Q: A tryptophan sits on a strand of the target, ribosomal silencing factor RsfS from a Rhodospirillaceae bacterium. How does the starting nanobody meet it and the surrounding surface?

The target is: MSEILRDAALKVLDERKAENISLIDLSSCSALTDTMIVASGGSARQLGALSGYLRDAFSKLGHKGIRIEGLPQGDWVLVDAGDVIIHLFRPEVRNYYQIEEIWDKKESV

The starting binder is: QVQLVESGGGLVQAGGSLRLSCAASGRTFSIRLMGWFRQAPGKERDIVAAISEVVGLTYYADSVKGRFTISRDNAKNTVYLQMNSLKPEDTAVYYCNAASVDEDTGRFKPSWGQGTQVTVSS

The two are predicted to dock like this:
Amino acid sequence: MSEILRDAALKVLDERKAENISLIDLSSCSALTDTMIVASGGSARQLGALSGYLRDAFSKLGHKGIRIEGLPQGDWVLVDAGDVIIHLFRPEVRNYYQIEEIWDKKESV
Amino acid sequence: QVQLVESGGGLVQAGGSLRLSCAASGRTFSIRLMGWFRQAPGKERDIVAAISEVVGLTYYADSVKGRFTISRDNAKNTVYLQMNSLKPEDTAVYYCNAASVDEDTGRFKPSWGQGTQVTVSS
């Protein structure tokens, strides 16, 4: 179930040239969300477009009620599909909080 | 804008405990992450612990793992840092930070508290 949404999201991100894609398995430490995906885009416009593509892909799978936050500016876009959460960053925002060190570490609890 | 107010600092003997609180207000924003940073005299401000808004994922600097615990009370929009087994090296000004996104514009806008002093005597 969540694997289908995860794989669809990863396909969209790869096809649409998102960068620095990280997959964080939350199934052992979150009751609400199985997977978190973190990716970067070169521009706020690209992040907005990516969020739309993600929504479209999830809709084709029959998944509705996607929450998207962080628009129209697109500095840090959240795509919340429940079982799968996607964070889309401008690189400078990602680096500001050292997101790679915070969320991409091996010990996430 | 997000306003952050820290409390709970003070003087404690080595091996003691303190609990820091940070209350967020001014809600026209989406908080994505809240955390604690600290700055000792003559040093740069370093991350101590962070907690993700959406899933509650936590992070700890290696120097505090096993001793400090970050937690969140969503009803009060408050984060806590429980600091146990304190060492003199933990002496610093502790700052709360919120990584927030303006709900109307989508602009990323981090906010900092004013800081609270923690002093650990040997």

A: That is target Trp76, numbering each chain sequentially rather than by an antibody scheme. The binder touches it with Arg32 from CDR1 and with Ala99 and Phe108 from CDR3, while CDR2 covers a hydrophobic patch that includes target Leu26, Ile85 and Trp103. All structures and binding outcomes here are computed predictions, not measurements.

Q: With that binder as the working design, how do Arg32Lys and Asp104Thr compare?

A: They probably underperform it. Binder Arg32 forms a salt bridge with target Glu69 and hydrogen-bonds to the Trp76 backbone, whereas binder Asp104 only grazes the target. The variant has no reliable pose. Lysine keeps the charge but may miss arginine's broad hydrogen-bonding head, though the substitutions are not tested separately.

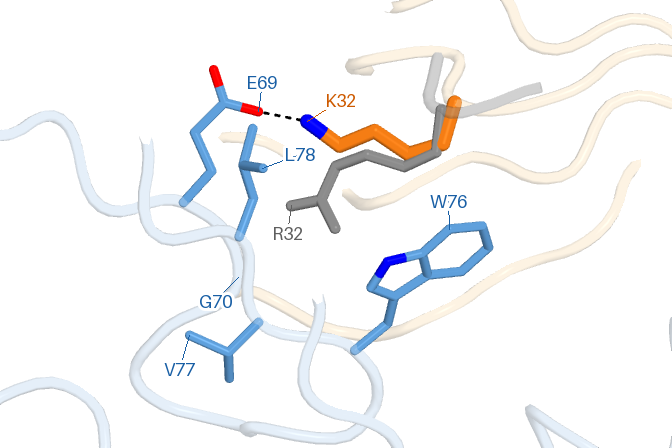
Arg32Lys, with the old side chain gray and the new one orange, near target Glu69 and Trp76 in blue. Each close-up shows one of several predicted models, with close polar atoms joined by dashes; the description keeps to bonds found in a majority of the models.

Q: Are Val55Phe and Tyr59Glu expected to enhance or reduce affinity?

A: They are expected to reduce it. In CDR2, Val55 rests against target Leu26 and Thr33, and Tyr59 against target Glu101 and Ile102. The new contacts are uncertain, but phenylalanine may crowd its patch, and glutamate may repel target Glu101.

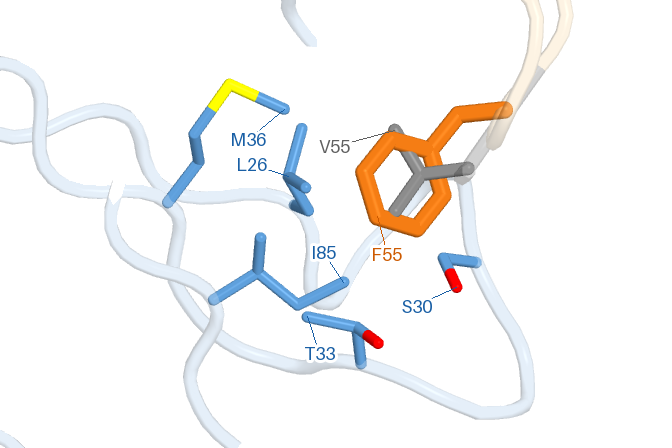
Val55Phe beside target Leu26, Thr33, Met36 and Ile85.

Q: Is binding stronger or weaker with Asn97Arg and Thr105Ser?

A: Much weaker, by prediction. In CDR3, Asn97 hydrogen-bonds to target Tyr97, and Thr105 pairs backbone to backbone with target Gln73. No dependable placement emerges. Serine could keep a backbone bond, so the long arginine is the likelier suspect.

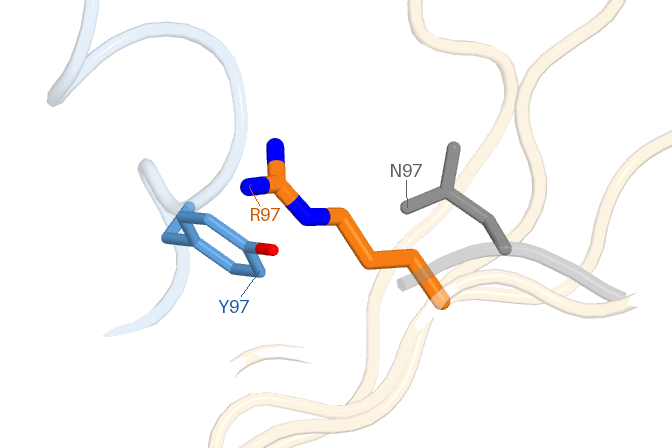
Asn97Arg beside target Tyr97.

Q: How does a design with Leu57Arg and Phe108Asp fare?

A: It probably falls far short of the working design. Binder Leu57 lies against target Leu26 and Trp103, and binder Phe108 nestles among target Asp75, Trp76, Val93, Tyr96 and Tyr97. The new pose is unresolved, but both substitutions put charge on largely nonpolar surfaces, and aspartate could also repel target Asp75.

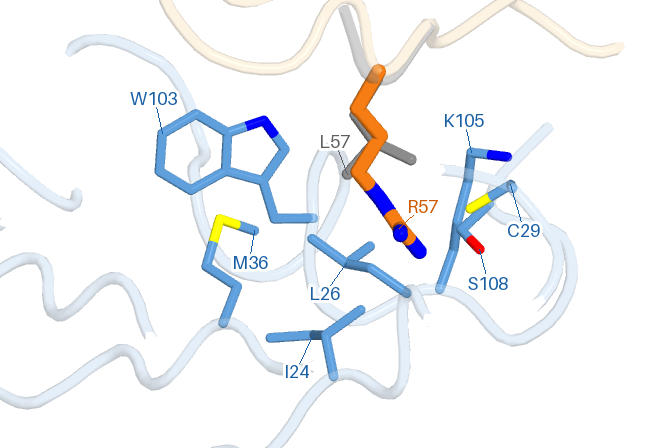
Leu57Arg laid onto the earlier pose, near target Leu26, Met36 and Trp103.

Q: Should Ser30Lys with Gly106Glu raise or lower affinity?

A: The pair is expected to lower it sharply. Ser30 in CDR1 hydrogen-bonds to target Glu69, while Gly106 in CDR3 skims the target loop from Gly70 to Asp75. Without a trustworthy pose, one guess is that long side chains do not fit where these small ones sit.

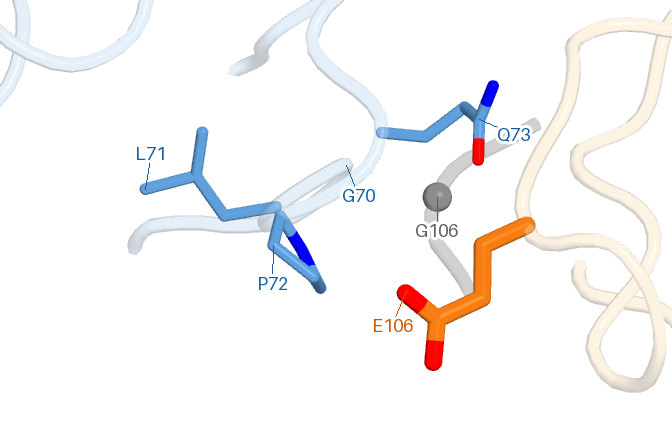
Gly106Glu beside target Gly70, Leu71, Pro72 and Gln73.

Q: Stronger or weaker with Asn97Thr and Glu103Arg?

A: Predicted stronger, so this becomes the working design. Binder Thr97 keeps the hydrogen bond and packing with target Tyr97. Elsewhere in CDR3, Glu103 has no steady partner, but Arg103 forms a salt bridge with target Glu69. Framework Trp112 also gains contact with target Tyr96 and Tyr97. Either the complementary charge or a better fit around the tyrosines could account for the gain.

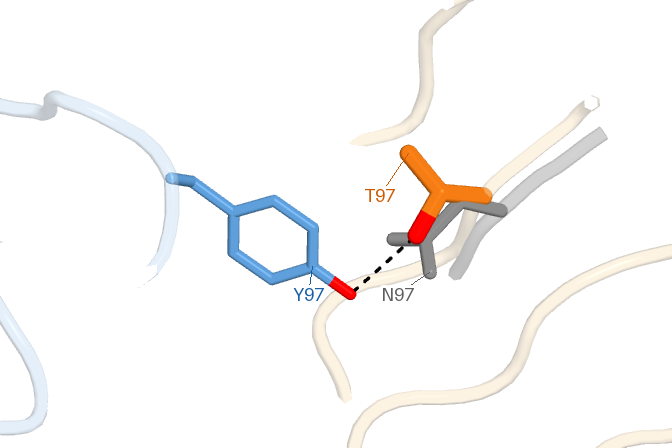
Asn97Thr beside target Tyr97.

Q: How do Ser52Glu and Ala99Gly compare with that design?

A: They probably outperform it by a wide margin, and both carry forward. In CDR2, Ser52 touches target Trp103; Glu52 also reaches target Met36 and hydrogen-bonds to His87. Binder Gly99 trades alanine's packing on target Trp76 and Tyr97 for a backbone hydrogen bond to that tyrosine. Binder Val54 and Val55 gain packing too, and Arg32 bonds to the target Glu69 backbone. Extra reach in one loop and less bulk in another may together seat the binder better.

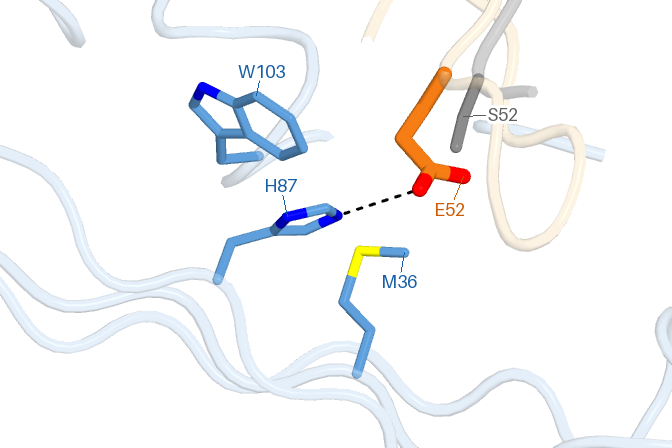
Ser52Glu among target Met36, His87 and Trp103.

Q: Are Tyr59Gly and Thr105Leu likely to be enhancing or reducing?

A: Reducing is the expectation. Binder Tyr59 now covers target Ile99, Glu101 and Ile102, whereas glycine hardly reaches the surface. Binder Leu105 retains the backbone bond to target Gln73, which points toward the missing ring as the cost, despite new framework contacts with target Gln98.

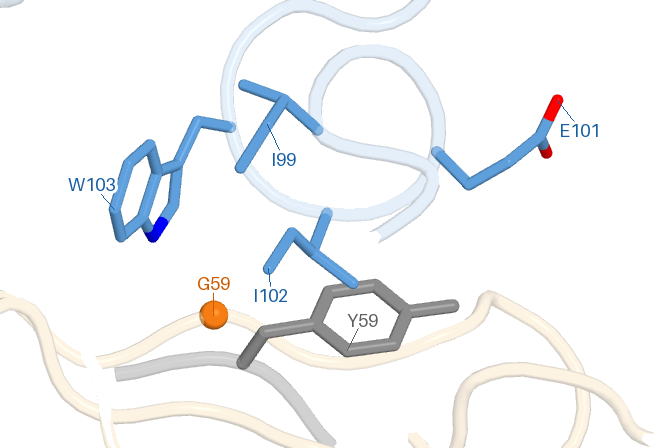
Tyr59Gly near target Ile99, Glu101, Ile102 and Trp103.

Q: Which word fits Glu52Met with Arg107Lys, stronger or weaker?

A: Weaker, as modelled. Binder Met52 touches target Ile102 and Trp103 but gives up Met36 and the His87 hydrogen bond. Lys107 in CDR3 settles against target Gln73, which arginine only brushes. This suggests that glutamate's polar tip matters beyond its length.

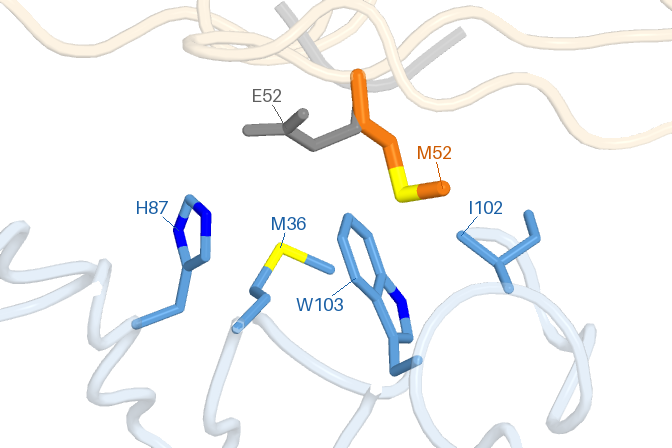
Glu52Met among target Met36, His87, Ile102 and Trp103.

Q: How do Asp104Trp and Gly106Lys measure up?

A: They probably underperform the working design badly. Both original CDR3 residues lightly touch the target loop around Leu71, and the variant cannot be placed with confidence. As with Gly106Glu, losing glycine may cost room or backbone flexibility, though neither design isolates it.

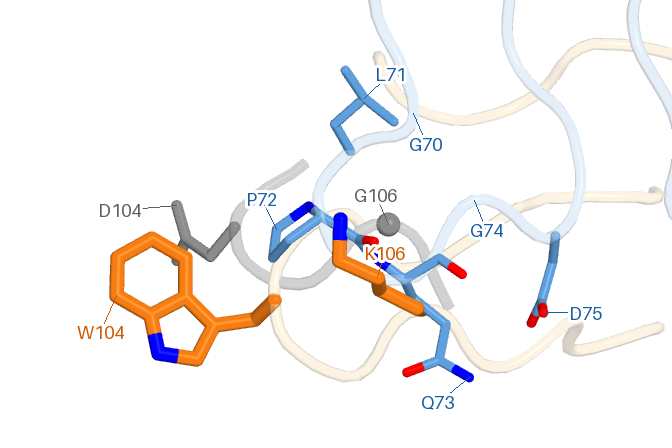
Gly106Lys and Asp104Trp laid onto the earlier pose, along target Gly70 to Asp75.

Q: Do Leu33Gln and Ala50Leu enhance or reduce predicted affinity?

A: They are expected to reduce it. In CDR1, Leu33 contacts target Tyr97 and Ile99, while Gln33 contacts target Trp76 and Tyr97. Leu50 in CDR2 packs against target Tyr97 and Ile99, where alanine offers little. Yet binder Arg32 loses its bond to the target Glu69 backbone, and binder Lys65 its salt bridge to target Glu107. The polar amide or the added bulk may disturb the fit.

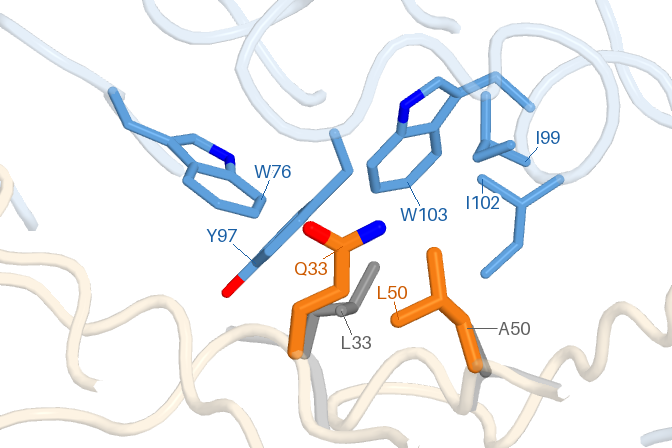
Leu33Gln and Ala50Leu near target Trp76, Tyr97 and Ile99.

Q: Is a design with Arg32Pro and Phe108Tyr stronger or weaker?

A: Predicted to be far weaker, with no credible pose. Proline cannot reproduce arginine's bonds to target Glu69 and Trp76, and it may bend CDR1. Tyrosine keeps the ring but adds a hydroxyl that might not fit near target Val93 and Tyr96. Its own effect remains unknown.

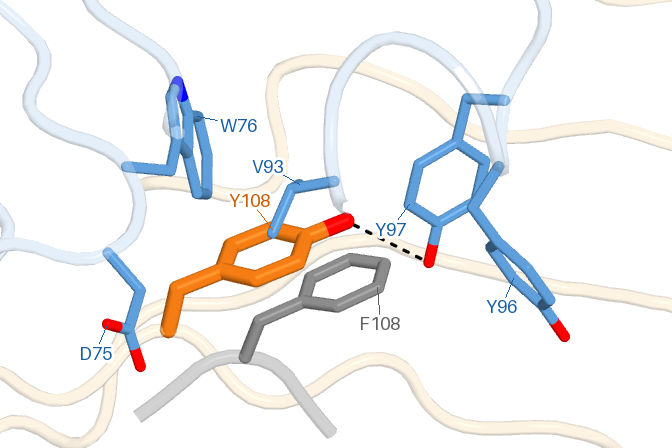
Phe108Tyr among target Asp75, Trp76, Val93 and Tyr96.

Q: How do Glu53Trp and Thr58Lys compare with the working design?

A: They probably outperform it, and both are kept. Neither residue at CDR2 position 53 makes steady target contact. Binder Thr58 hydrogen-bonds to the target Ser108 backbone, while Lys58 merely grazes target Ile102 and Ser108. Binder Arg103 also loses its salt bridge. The contacts do not explain this gain.

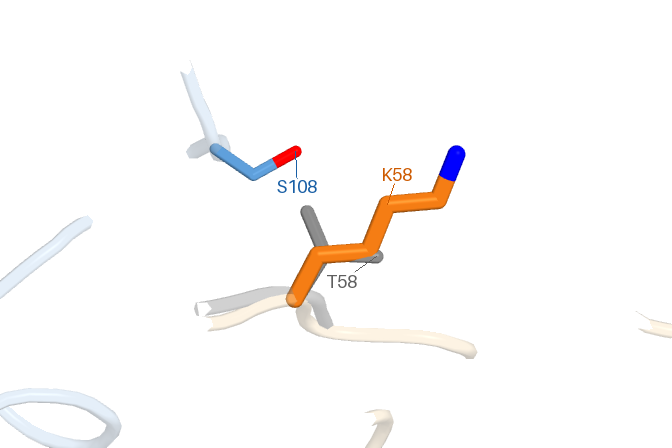
Thr58Lys beside target Ser108.

Q: Are Leu33Tyr and Thr97Val expected to add to affinity or subtract from it?

A: They are expected to subtract a great deal. Binder Tyr33 lies on target Trp76 and Ile99 instead of Tyr97, and binder Val97 loses threonine's hold on that tyrosine. Hydrogen bonds from binder Ser30, Gly99 and Trp112 vanish as well. Valine resembles threonine in shape but lacks its hydroxyl, a plausible cause alongside the bulkier residue 33.

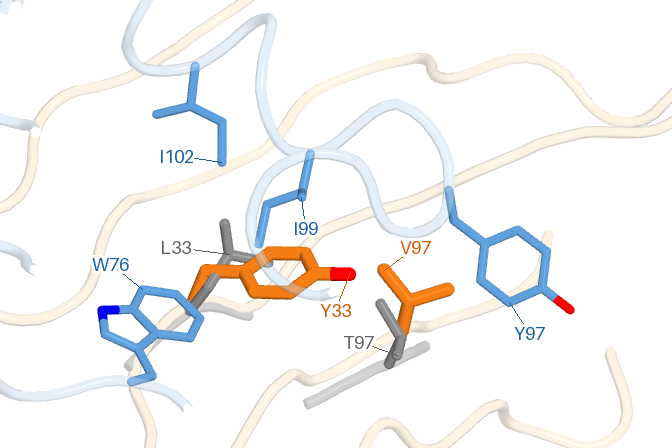
Leu33Tyr and Thr97Val near target Trp76, Tyr97 and Ile99.

Q: Arg107Pro with Pro110Asn: stronger or weaker?

A: Much weaker in the prediction. In CDR3, Arg107 now leans on target Gln73, and Pro110 on target Tyr96. The variant's placement is uncertain, but adding one proline and removing another could reshape the loop that presents binder Phe108.

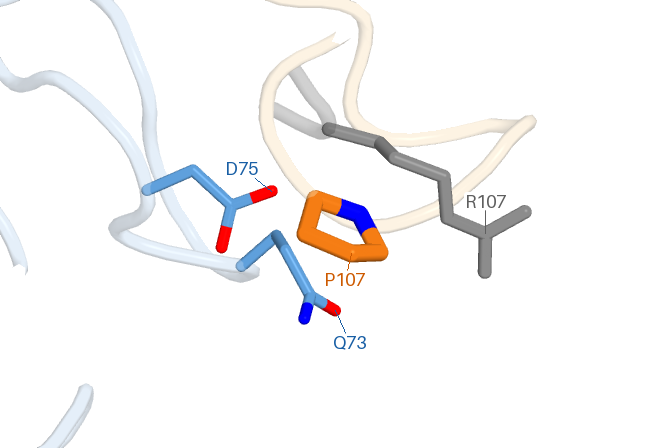
Arg107Pro laid onto the earlier pose, near target Gln73 and Asp75.

Q: Where do Arg32Glu and Tyr59Gln stand against the working design?

A: Probably far below it. Binder Glu32 still touches target Trp76, but puts a negative charge beside target Glu69 in place of a salt bridge. Binder Gln59 contacts target Ile102 and Trp103, giving up Ile99 and a hydrogen bond to Glu101. Repulsion and lost ring packing may both contribute.

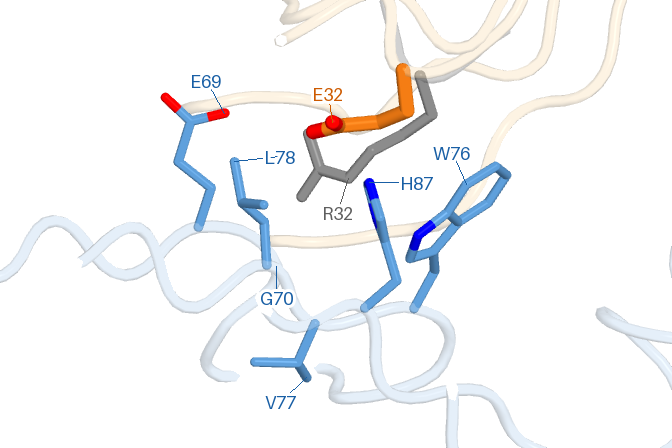
Arg32Glu near target Glu69, Trp76 and Leu78.

Q: Should Thr105Pro and Phe108Leu enhance or reduce affinity?

A: A large reduction is expected. Binder Pro105 loses the backbone bond to target Gln73, perhaps because proline lacks an amide hydrogen and restricts the loop. Binder Leu108 still touches target Asp75 and Tyr96 but no longer Trp76 or Val93, suggesting it cannot fill the ring's space. The pose shifts, and CDR1 loses hydrogen bonds too.

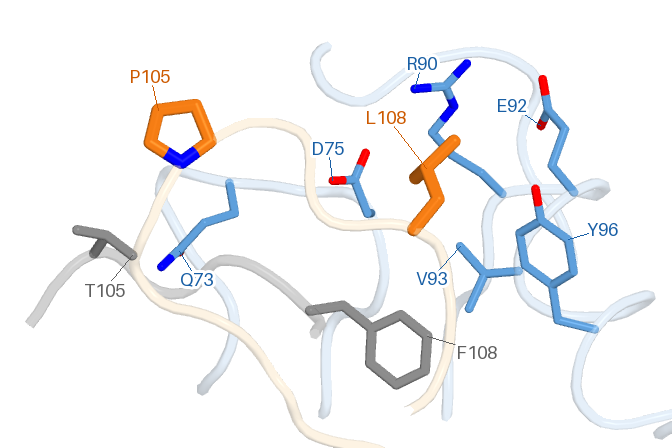
Phe108Leu and Thr105Pro, with the old binder laid onto the new pose, near target Gln73, Asp75, Val93 and Tyr96.

Q: Is binding stronger or weaker with Leu57Asn and Tyr59Lys?

A: Computed to be far weaker. Binder Leu57 now rests on target Ile102, whereas Asn57 meets target Met36, which binder Val55 stops touching. Binder Lys59 bonds to the target Glu101 backbone but leaves Ile99. Two more polar side chains probably cover this hydrophobic stretch poorly.

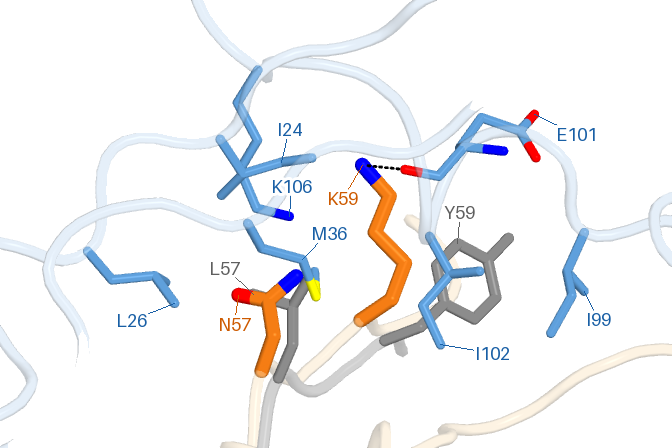
Tyr59Lys and Leu57Asn near target Met36, Ile99, Glu101 and Ile102.

Q: Which design comes out best overall?

A: The one carrying Ser52Glu, Glu53Trp, Thr58Lys, Asn97Thr, Ala99Gly and Glu103Arg, which is predicted to bind far better than the start, with a confidently modelled interface.

Its sequence is: QVQLVESGGGLVQAGGSLRLSCAASGRTFSIRLMGWFRQAPGKERDIVAAIEWVVGLKYYADSVKGRFTISRDNAKNTVYLQMNSLKPEDTAVYYCTAGSVDRDTGRFKPSWGQGTQVTVSS

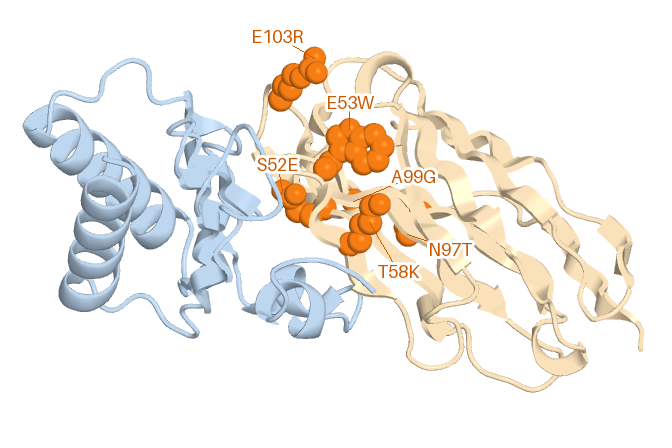
The whole final complex, with the target pale blue, the binder pale orange and side chains that differ from the start as orange spheres.

Q: What does this target want from a binder?

A: The predictions favor holding target Trp76 with binder Arg32, which also pairs with target Glu69, and binder Phe108, which extends to target Val93 and Tyr96. Around target Tyr97 they favor compact hydrogen-bonding partners, the binder's Thr97 and Gly99 backbone, with Leu33 alongside. In CDR2 they favor Glu52 reaching target His87, while binder Val54, Val55, Leu57 and Tyr59 cover the nearby hydrophobic surface.

They disfavor a negative charge facing target Glu69, charged or polar replacements at the hydrophobic contacts, long side chains at binder position 106, and new prolines in the contacting loops. Because every design changes two residues, each preference for a single position remains an inference.